Antibody Fv substitutions against an IDEAL domain-containing protein

The site on the IDEAL domain-containing protein posed a problem of mixed chemistry: its largely helical surface placed hydrophobic side chains among closely spaced acidic and basic ones. All structures and binding outcomes were computed, and none was measured.

Target sequence: MNSKHGLSQGRLNAAKDYTRIFLENISRIELMYQLSLNKKVDGKEAENFIARHIKEIERDWERFKTYIEQRDDMRELD

Starting Fv: VH: EVQLVQSGAEVKKPGSSVKVSCKASGGTILGYTISWVRQAPGQGLEWMGGIMPYYGTANYAQKFQGRVTITADESTSTAYMELSSLRSEDTAVYYCARGEGRPSNLDSWGQGTLVTVSS VL: NFMLTQPHSVSESPGKTVTISCTRSSGSISGLFLYWYQQRPGSAPTTVIYRASDRPSGVPDRFSGSIDSSSNSASLTISGLKTEDEADYYCQSVDDNGTIYVFGGGTKLTVL

The predicted pose of the binder on its target:
Amino acid sequence: MNSKHGLSQGRLNAAKDYTRIFLENISRIELMYQLSLNKKVDGKEAENFIARHIKEIERDWERFKTYIEQRDDMRELD
Amino acid sequence: EVQLVQSGAEVKKPGSSVKVSCKASGGTILGYTISWVRQAPGQGLEWMGGIMPYYGTANYAQKFQGRVTITADESTSTAYMELSSLRSEDTAVYYCARGEGRPSNLDSWGQGTLVTVSS
Amino acid sequence: NFMLTQPHSVSESPGKTVTISCTRSSGSISGLFLYWYQQRPGSAPTTVIYRASDRPSGVPDRFSGSIDSSSNSASLTISGLKTEDEADYYCQSVDDNGTIYVFGGGTKLTVL
Repeated sequence: MNSKHGLSQGRLNAAKDYTRIFLENISRIELMYQLSLNKKVDGKEAENFIARHIKEIERDWERFKTYIEQRDDMRELD
Repeated sequence: EVQLVQSGAEVKKPGSSVKVSCKASGGTILGYTISWVRQAPGQGLEWMGGIMPYYGTANYAQKFQGRVTITADESTSTAYMELSSLRSEDTAVYYCARGEGRPSNLDSWGQGTLVTVSS
Repeated sequence: NFMLTQPHSVSESPGKTVTISCTRSSGSISGLFLYWYQQRPGSAPTTVIYRASDRPSGVPDRFSGSIDSSSNSASLTISGLKTEDEADYYCQSVDDNGTIYVFGGGTKLTVL
């Protein structure tokens, strides 16, 4: 079913999940950055951790953008 | 590169408690989560709970609430799981696993610790 | 809370394709929080799929994952089956708050 504005509670709940994930991943990047500055974590380990989380944010952004641009009557399999 | 090494197998009587350790080497536990997952003989994986060592906050599966305590010691890079009021159905292999925080996969697993509860 | 339901066992011949399902009992299944693990006898589990469809480094591309929102399920597909793929497979997700982890019951894959 397609509403007048293409929204559903399910789509809105998914959008909220993405924004929460973005904030949480940035918060973990910040934590690891601070641990590295305080020499509680090896610098190379911190760099790898941060790089992986940046990649996750990038991937989540692409999925979020694709999800928001699709209408409810489009197949999720594409 | 991180290795999670767990304490050795234990044999326990019903009603007692067990404390299993999980030491990280070649990496840190700070900035990560440490989860405890058990597996009874011939059965599937069962998440018991987890901790974020930096914050000291632990979360537990409802089934284990009140019987399990998960802690971490930053200075030794070691997490602990203590299960009390043991029963025969608690006989299982207990794994620790490290995750990257944000509810993500468990990317590094310890070798497992067999706990046998026999009357 | 919710359950993740998997078939108890599946079997298929070498070279063929198998699909293992993982159905969420309540609430909507989310690709952001869907993971697949392989466990060989006597070993700890290892990740073969995370975020429903992504492969960790070192996992062969014959392992793939997908989500079907209409059936509220995820699928792990293994093509070109090899005898080394014989293992138990678990899906795993988290509750809406991201604090409670839930494993599926597990699927024993036999390669005949």

Binder residues carry H: (heavy chain) or L: (light chain), and unprefixed residues are the target's. Numbering is sequential along each chain. The starting Fv was the first lead, and substitutions were carried forward only where stated.

The first candidate combined H:p.Gly27Asn and L:p.Ser53Gly, at residues that grazed Glu45 and Arg63, respectively. Its predicted interface was about as good as that of the current lead. H:Asn27 hydrogen-bonded to Glu45, but packing lost elsewhere may have offset this.

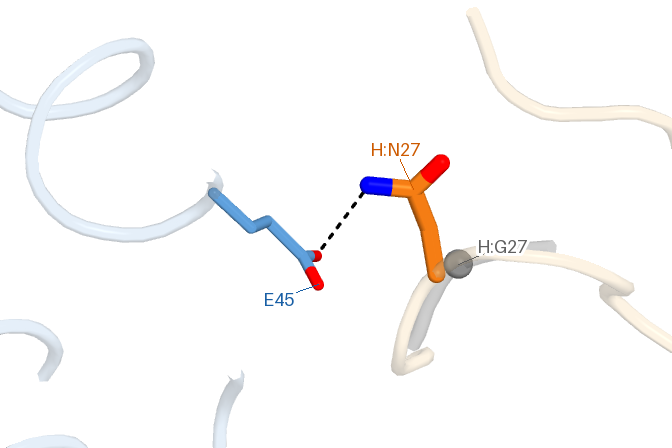
H:p.Gly27Asn near Glu45, with the old side chain gray, the new one orange and the target blue. These views use one predicted model apiece and draw its polar contacts as dashes; only those that persist from model to model count as bonds in the text.

H:p.Thr28Lys and L:p.Arg51Asn replaced a threonine lying against Val41 and Glu45 and an arginine salt-bridged to Glu56 and Asp60. This candidate was predicted to bind more weakly than the current lead. It could not be placed reliably, though removing the charge facing the two acids plausibly contributed.

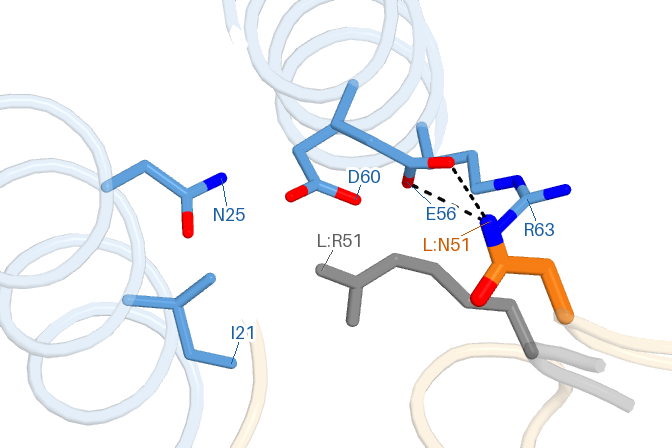
L:p.Arg51Asn with Glu56, Asp60 and Arg63.

L:p.Arg51Lys changed the same CDR-L2 arginine, which also lay near the positive charge of Arg59. With lysine in place, the binder was predicted to outperform the current lead, and replaced it. Both salt bridges survived without the close approach to Arg59, suggesting similar attraction with less repulsion.

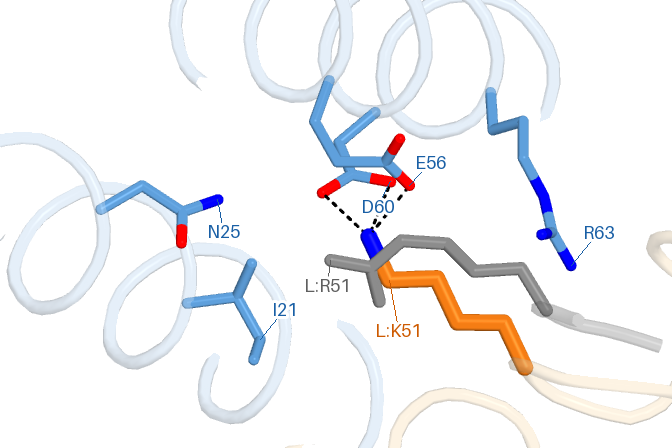
L:p.Arg51Lys with Glu56, Asp60 and Arg63.

In CDR-H3, H:p.Pro103Gly and H:p.Ser104Asp replaced a proline touching Ile21 and Arg28 and a serine with no stable partner. Predicted binding was on par with that of the current lead. H:Asp104 formed a salt bridge with Arg28, perhaps compensating for the lost proline contacts.

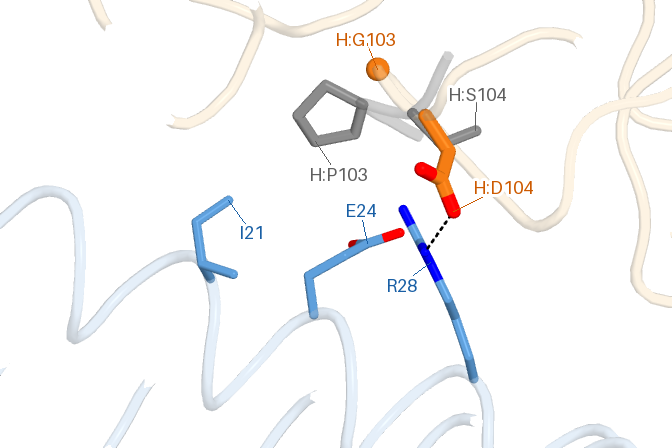
H:p.Pro103Gly and H:p.Ser104Asp with Ile21, Glu24 and Arg28.

H:p.Thr28Arg altered the CDR-H1 threonine that touched Val41 and held Glu45 through a backbone hydrogen bond. The computed interface was poorer than that of the current lead. The arginine reached the Lys40 backbone but gave up Glu45, suggesting that a long side chain fitted this position badly.

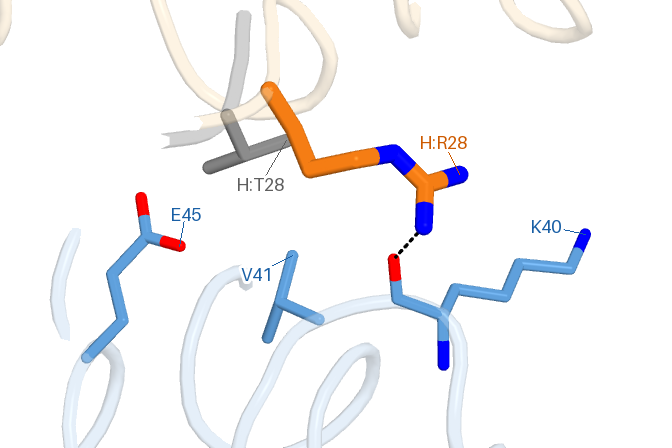
H:p.Thr28Arg with Lys40, Val41 and Glu45.

L:p.Lys51Tyr and L:p.Asp54Tyr replaced the lysine paired with Glu56 and Asp60 and an aspartate paired with Arg59 and Arg63. The candidate was expected to bind far more weakly than the current lead. No dependable structure emerged, but two bulky neutral rings probably suited this charged patch poorly.

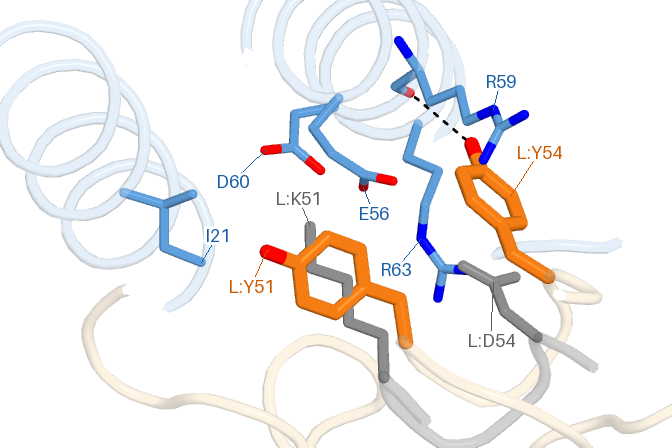
L:p.Lys51Tyr and L:p.Asp54Tyr with Glu56, Arg59, Asp60 and Arg63.

L:p.Leu32Lys changed a CDR-L1 leucine resting on Asp17 and Tyr18. With this substitution, the modelled binder underperformed the current lead. Lysine found no lasting contact despite the nearby acid, so packing was apparently lost for nothing in return.

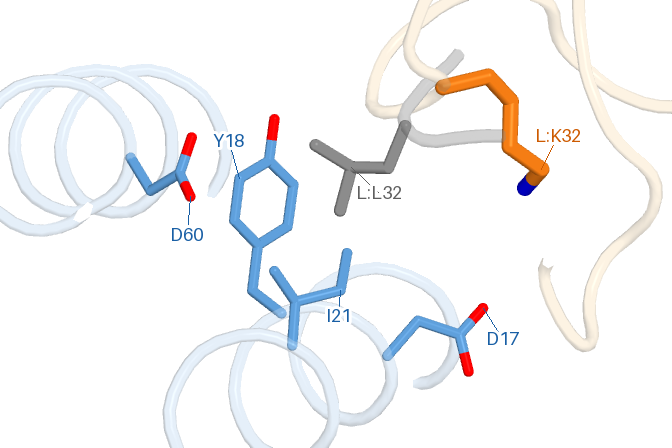
L:p.Leu32Lys with Asp17, Tyr18 and Ile21.

H:p.Gly27Tyr and H:p.Gly31Lys added side chains where one CDR-H1 glycine brushed Glu45 and the other Leu31, Met32, Leu35 and Phe49. Predicted binding was much weaker than that of the current lead. The geometry was uncertain, although a charge forced against that hydrophobic patch was one possible cause.

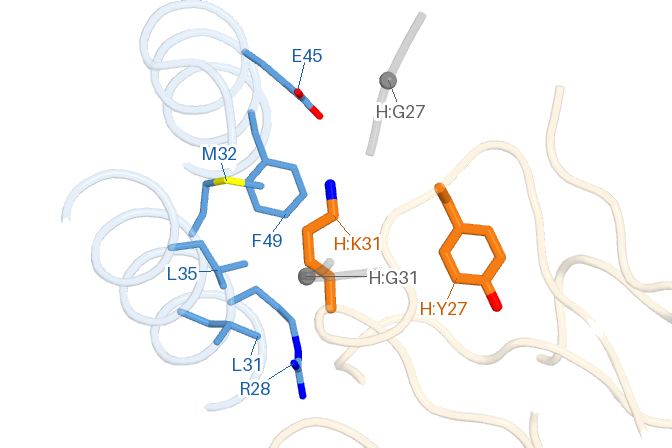
H:p.Gly27Tyr and H:p.Gly31Lys with Leu31, Met32, Leu35, Glu45 and Phe49.

L:p.Leu32Phe put a ring in place of the leucine on Asp17 and Tyr18. The predicted interface was worse than that of the current lead. Phenylalanine touched Tyr18, Ile21 and Asp60, while CDR-H3 lost backbone hydrogen bonds to Arg28, suggesting that the extra bulk shifted the wider interface.

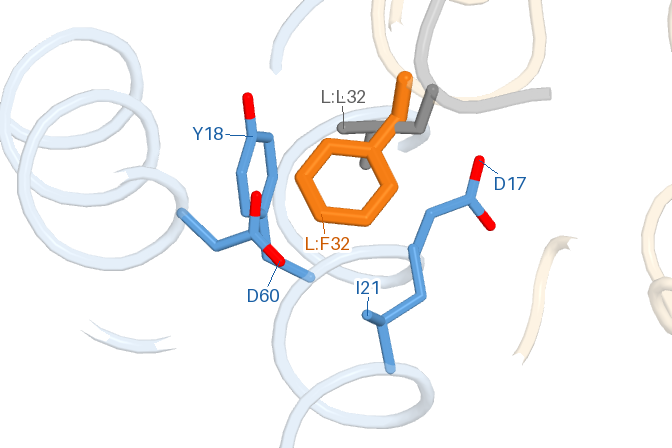
L:p.Leu32Phe with Asp17, Tyr18, Ile21 and Asp60.

H:p.Tyr32Gln and L:p.Ser30Asn replaced a tyrosine seated on Met32 and Phe49 and a serine hydrogen-bonded to Asp17. Relative to the current lead, this candidate was predicted to bind far less tightly. Loss of aromatic packing was a plausible reason, but there was no trustworthy structure and neither substitution was tested alone.

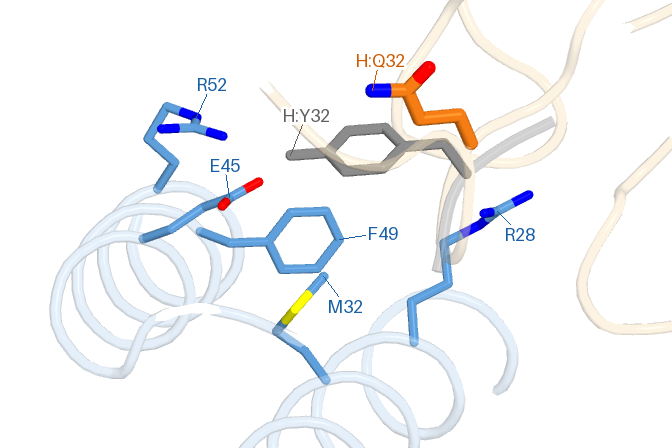
H:p.Tyr32Gln with Met32, Glu45 and Phe49.

H:p.Arg102Tyr and H:p.Ser104Ile changed a CDR-H3 arginine with a backbone hydrogen bond to Arg28 and the unengaged serine. With both in place, the binder was predicted to surpass the current lead, and both were retained. H:Tyr102 lay against Arg20, Ile21 and Glu24 and hydrogen-bonded to Arg20 and, through backbone, Asn25, while H:Ile104 only grazed Arg28. Removing positive charge near the target's arginines may have helped, although the two contributions were not separated.

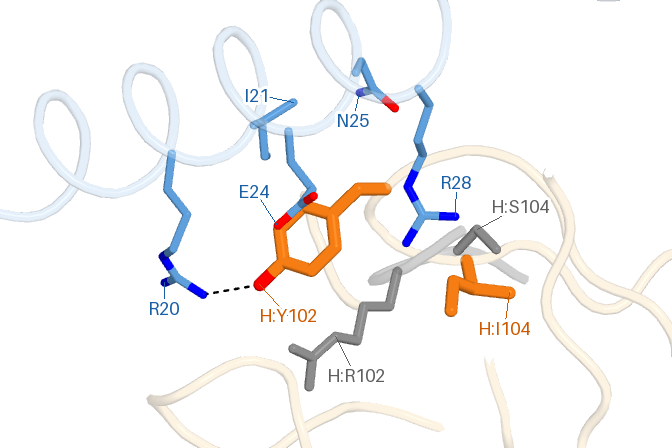
H:p.Arg102Tyr and H:p.Ser104Ile with Arg20, Ile21, Glu24 and Arg28, the old binder superimposed on the new pose.

H:p.Glu100Asp and H:p.Tyr102Ser shortened a glutamate contacting Arg52 and His53 and the tyrosine on Arg20, Ile21 and Glu24. Computed binding was comparable to that of the current lead. Aspartate kept the Arg52 salt bridge and serine hydrogen-bonded to Glu24, suggesting that the ring was not essential.

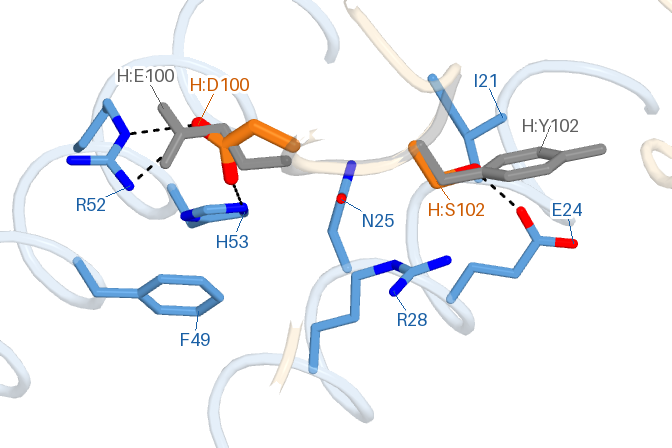
H:p.Glu100Asp and H:p.Tyr102Ser with Glu24, Arg52 and His53.

L:p.Ser30His and L:p.Asp54Gln replaced a serine that now only skimmed Asp17 and the aspartate bridging Arg59 and Arg63. The predicted interface roughly equalled that of the current lead. Histidine stayed peripheral and glutamine lost both salt bridges, a cost perhaps balanced by less repulsion from Glu56.

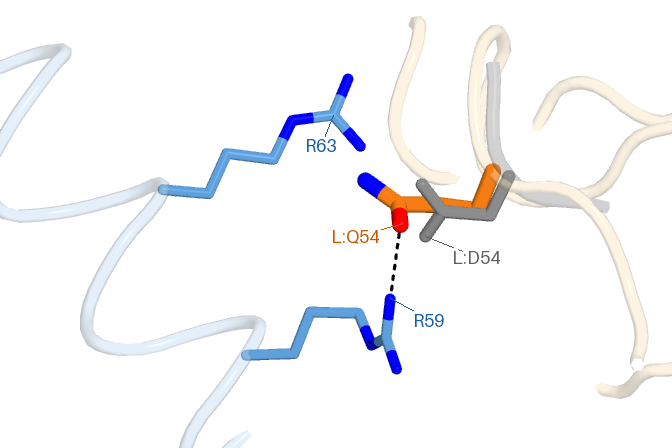
L:p.Asp54Gln with Arg59 and Arg63.

H:p.Tyr102Trp and L:p.Asp96Trp enlarged the tyrosine on Arg20, Ile21 and Glu24 and a CDR-L3 aspartate at the edge of Arg20. The candidate and the current lead were predicted to bind about equally. H:Trp102 extended its packing to Arg28 but lost the Arg20 hydrogen bond, while L:Trp96 made a backbone one to Arg20. The added bulk apparently brought no net benefit.

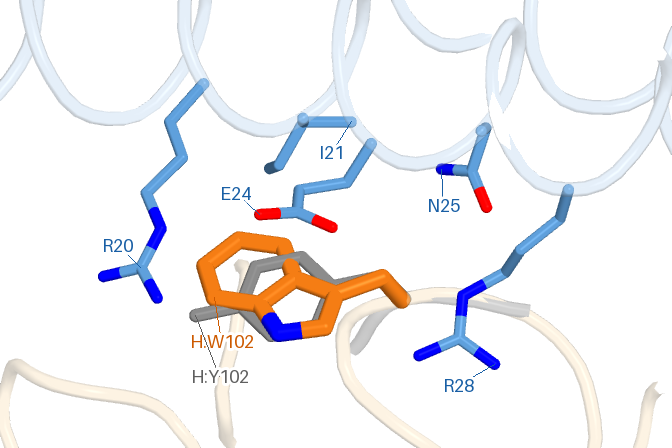
H:p.Tyr102Trp with Arg20, Ile21, Glu24 and Arg28.

H:p.Thr28Ser and L:p.Ser53Ile changed the threonine on Val41 and Glu45 and a CDR-L2 serine without a consistent contact. With this pair, the modelled binder outperformed the current lead and succeeded it. H:Ser28 kept only the backbone hydrogen bond to Glu45, and L:Ile53 settled against Arg63. That packing, or new contacts made by H:Leu30 and H:Tyr32, could have explained the gain, but neither substitution was isolated.

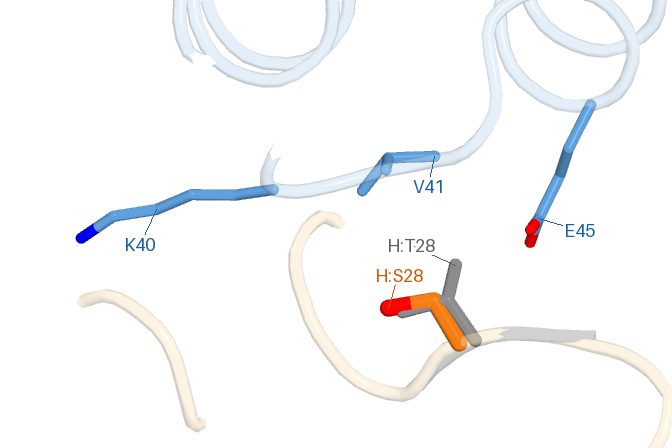
H:p.Thr28Ser with Lys40, Val41 and Glu45.

L:p.Tyr50Asp and L:p.Asp54Lys replaced a framework tyrosine hydrogen-bonded to Glu56 and Arg59 and the aspartate paired with Arg59 and Arg63. Predicted binding was weaker than that of the current lead. L:Lys54 gained a salt bridge to Glu56 but sat near Arg59, and L:Asp50 faced Glu56, so like-charge repulsion probably contributed.

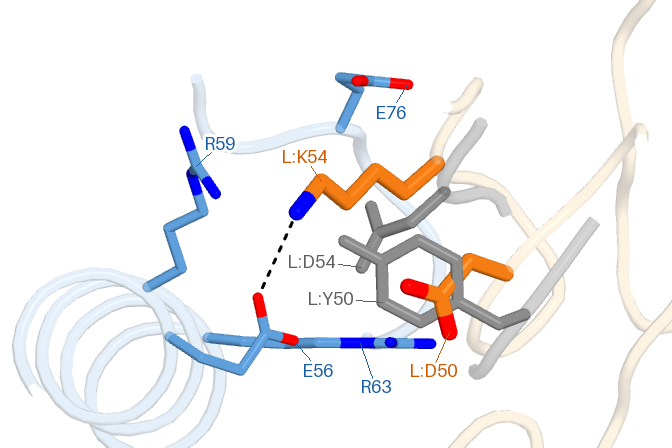
L:p.Tyr50Asp and L:p.Asp54Lys with Glu56, Arg59 and Arg63.

H:p.Gly101Tyr and L:p.Phe33Ile replaced a glycine with a backbone hydrogen bond to Arg28 and a phenylalanine covering Asp17 and Ile21. The computed interface fell below that of the current lead. H:Tyr101 took over the Arg20 hydrogen bond from H:Tyr102, and L:Ile33 scarcely reached Ile21. Either the CDR-H3 rearrangement or the thinner packing could have been responsible.

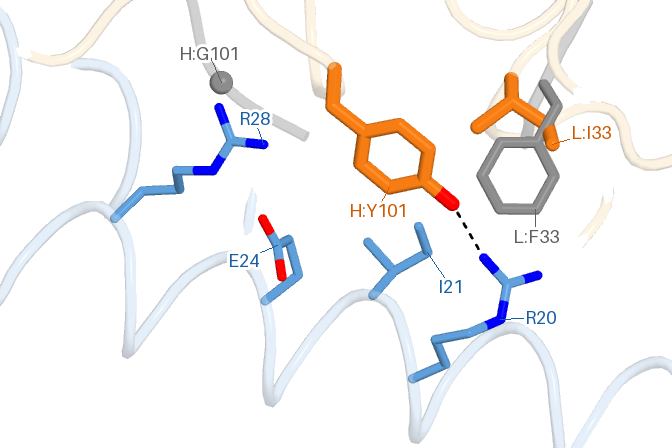
H:p.Gly101Tyr and L:p.Phe33Ile with Arg20, Ile21, Glu24 and Arg28, the old binder superimposed on the new pose.

The best design overall carried H:p.Thr28Ser, H:p.Arg102Tyr, H:p.Ser104Ile, L:p.Arg51Lys and L:p.Ser53Ile. It was predicted to bind far better than the starting Fv, with moderate confidence in its modelled interface.

Final Fv: VH: EVQLVQSGAEVKKPGSSVKVSCKASGGSILGYTISWVRQAPGQGLEWMGGIMPYYGTANYAQKFQGRVTITADESTSTAYMELSSLRSEDTAVYYCARGEGYPINLDSWGQGTLVTVSS VL: NFMLTQPHSVSESPGKTVTISCTRSSGSISGLFLYWYQQRPGSAPTTVIYKAIDRPSGVPDRFSGSIDSSSNSASLTISGLKTEDEADYYCQSVDDNGTIYVFGGGTKLTVL

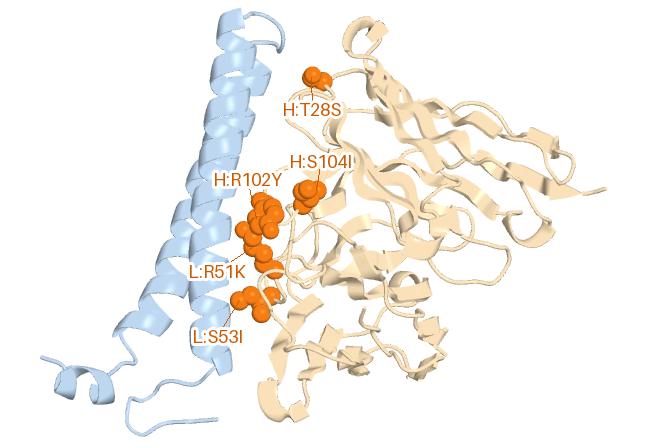
The final complex, with the target pale blue, the binder pale orange and side chains differing from the start as orange spheres.

Taken together, the predictions favored close packing combined with locally matched charges. H:Leu30, H:Tyr32, H:Tyr54 and H:Tyr55 covered the hydrophobic patch of Leu31, Met32, Leu35 and Phe49, while L:Leu32 and L:Phe33 covered the surface around Ile21. H:Arg98 paired with Glu45, an acid at H:100 with Arg52, and L:Lys51 with Glu56 and Asp60, where lysine was preferred to arginine. Paired substitutions more tentatively supported a small hydroxyl side chain at H:28, isoleucine at L:53 and a neutral residue of almost any size at H:102. The predictions disfavored arginine at H:28 and lysine or phenylalanine at L:32. With less certain attribution, they also argued against neutralizing L:51, enlarging the glycines at H:31 and H:101, removing the rings at H:32, L:33 and L:50, and placing a positive charge at L:54.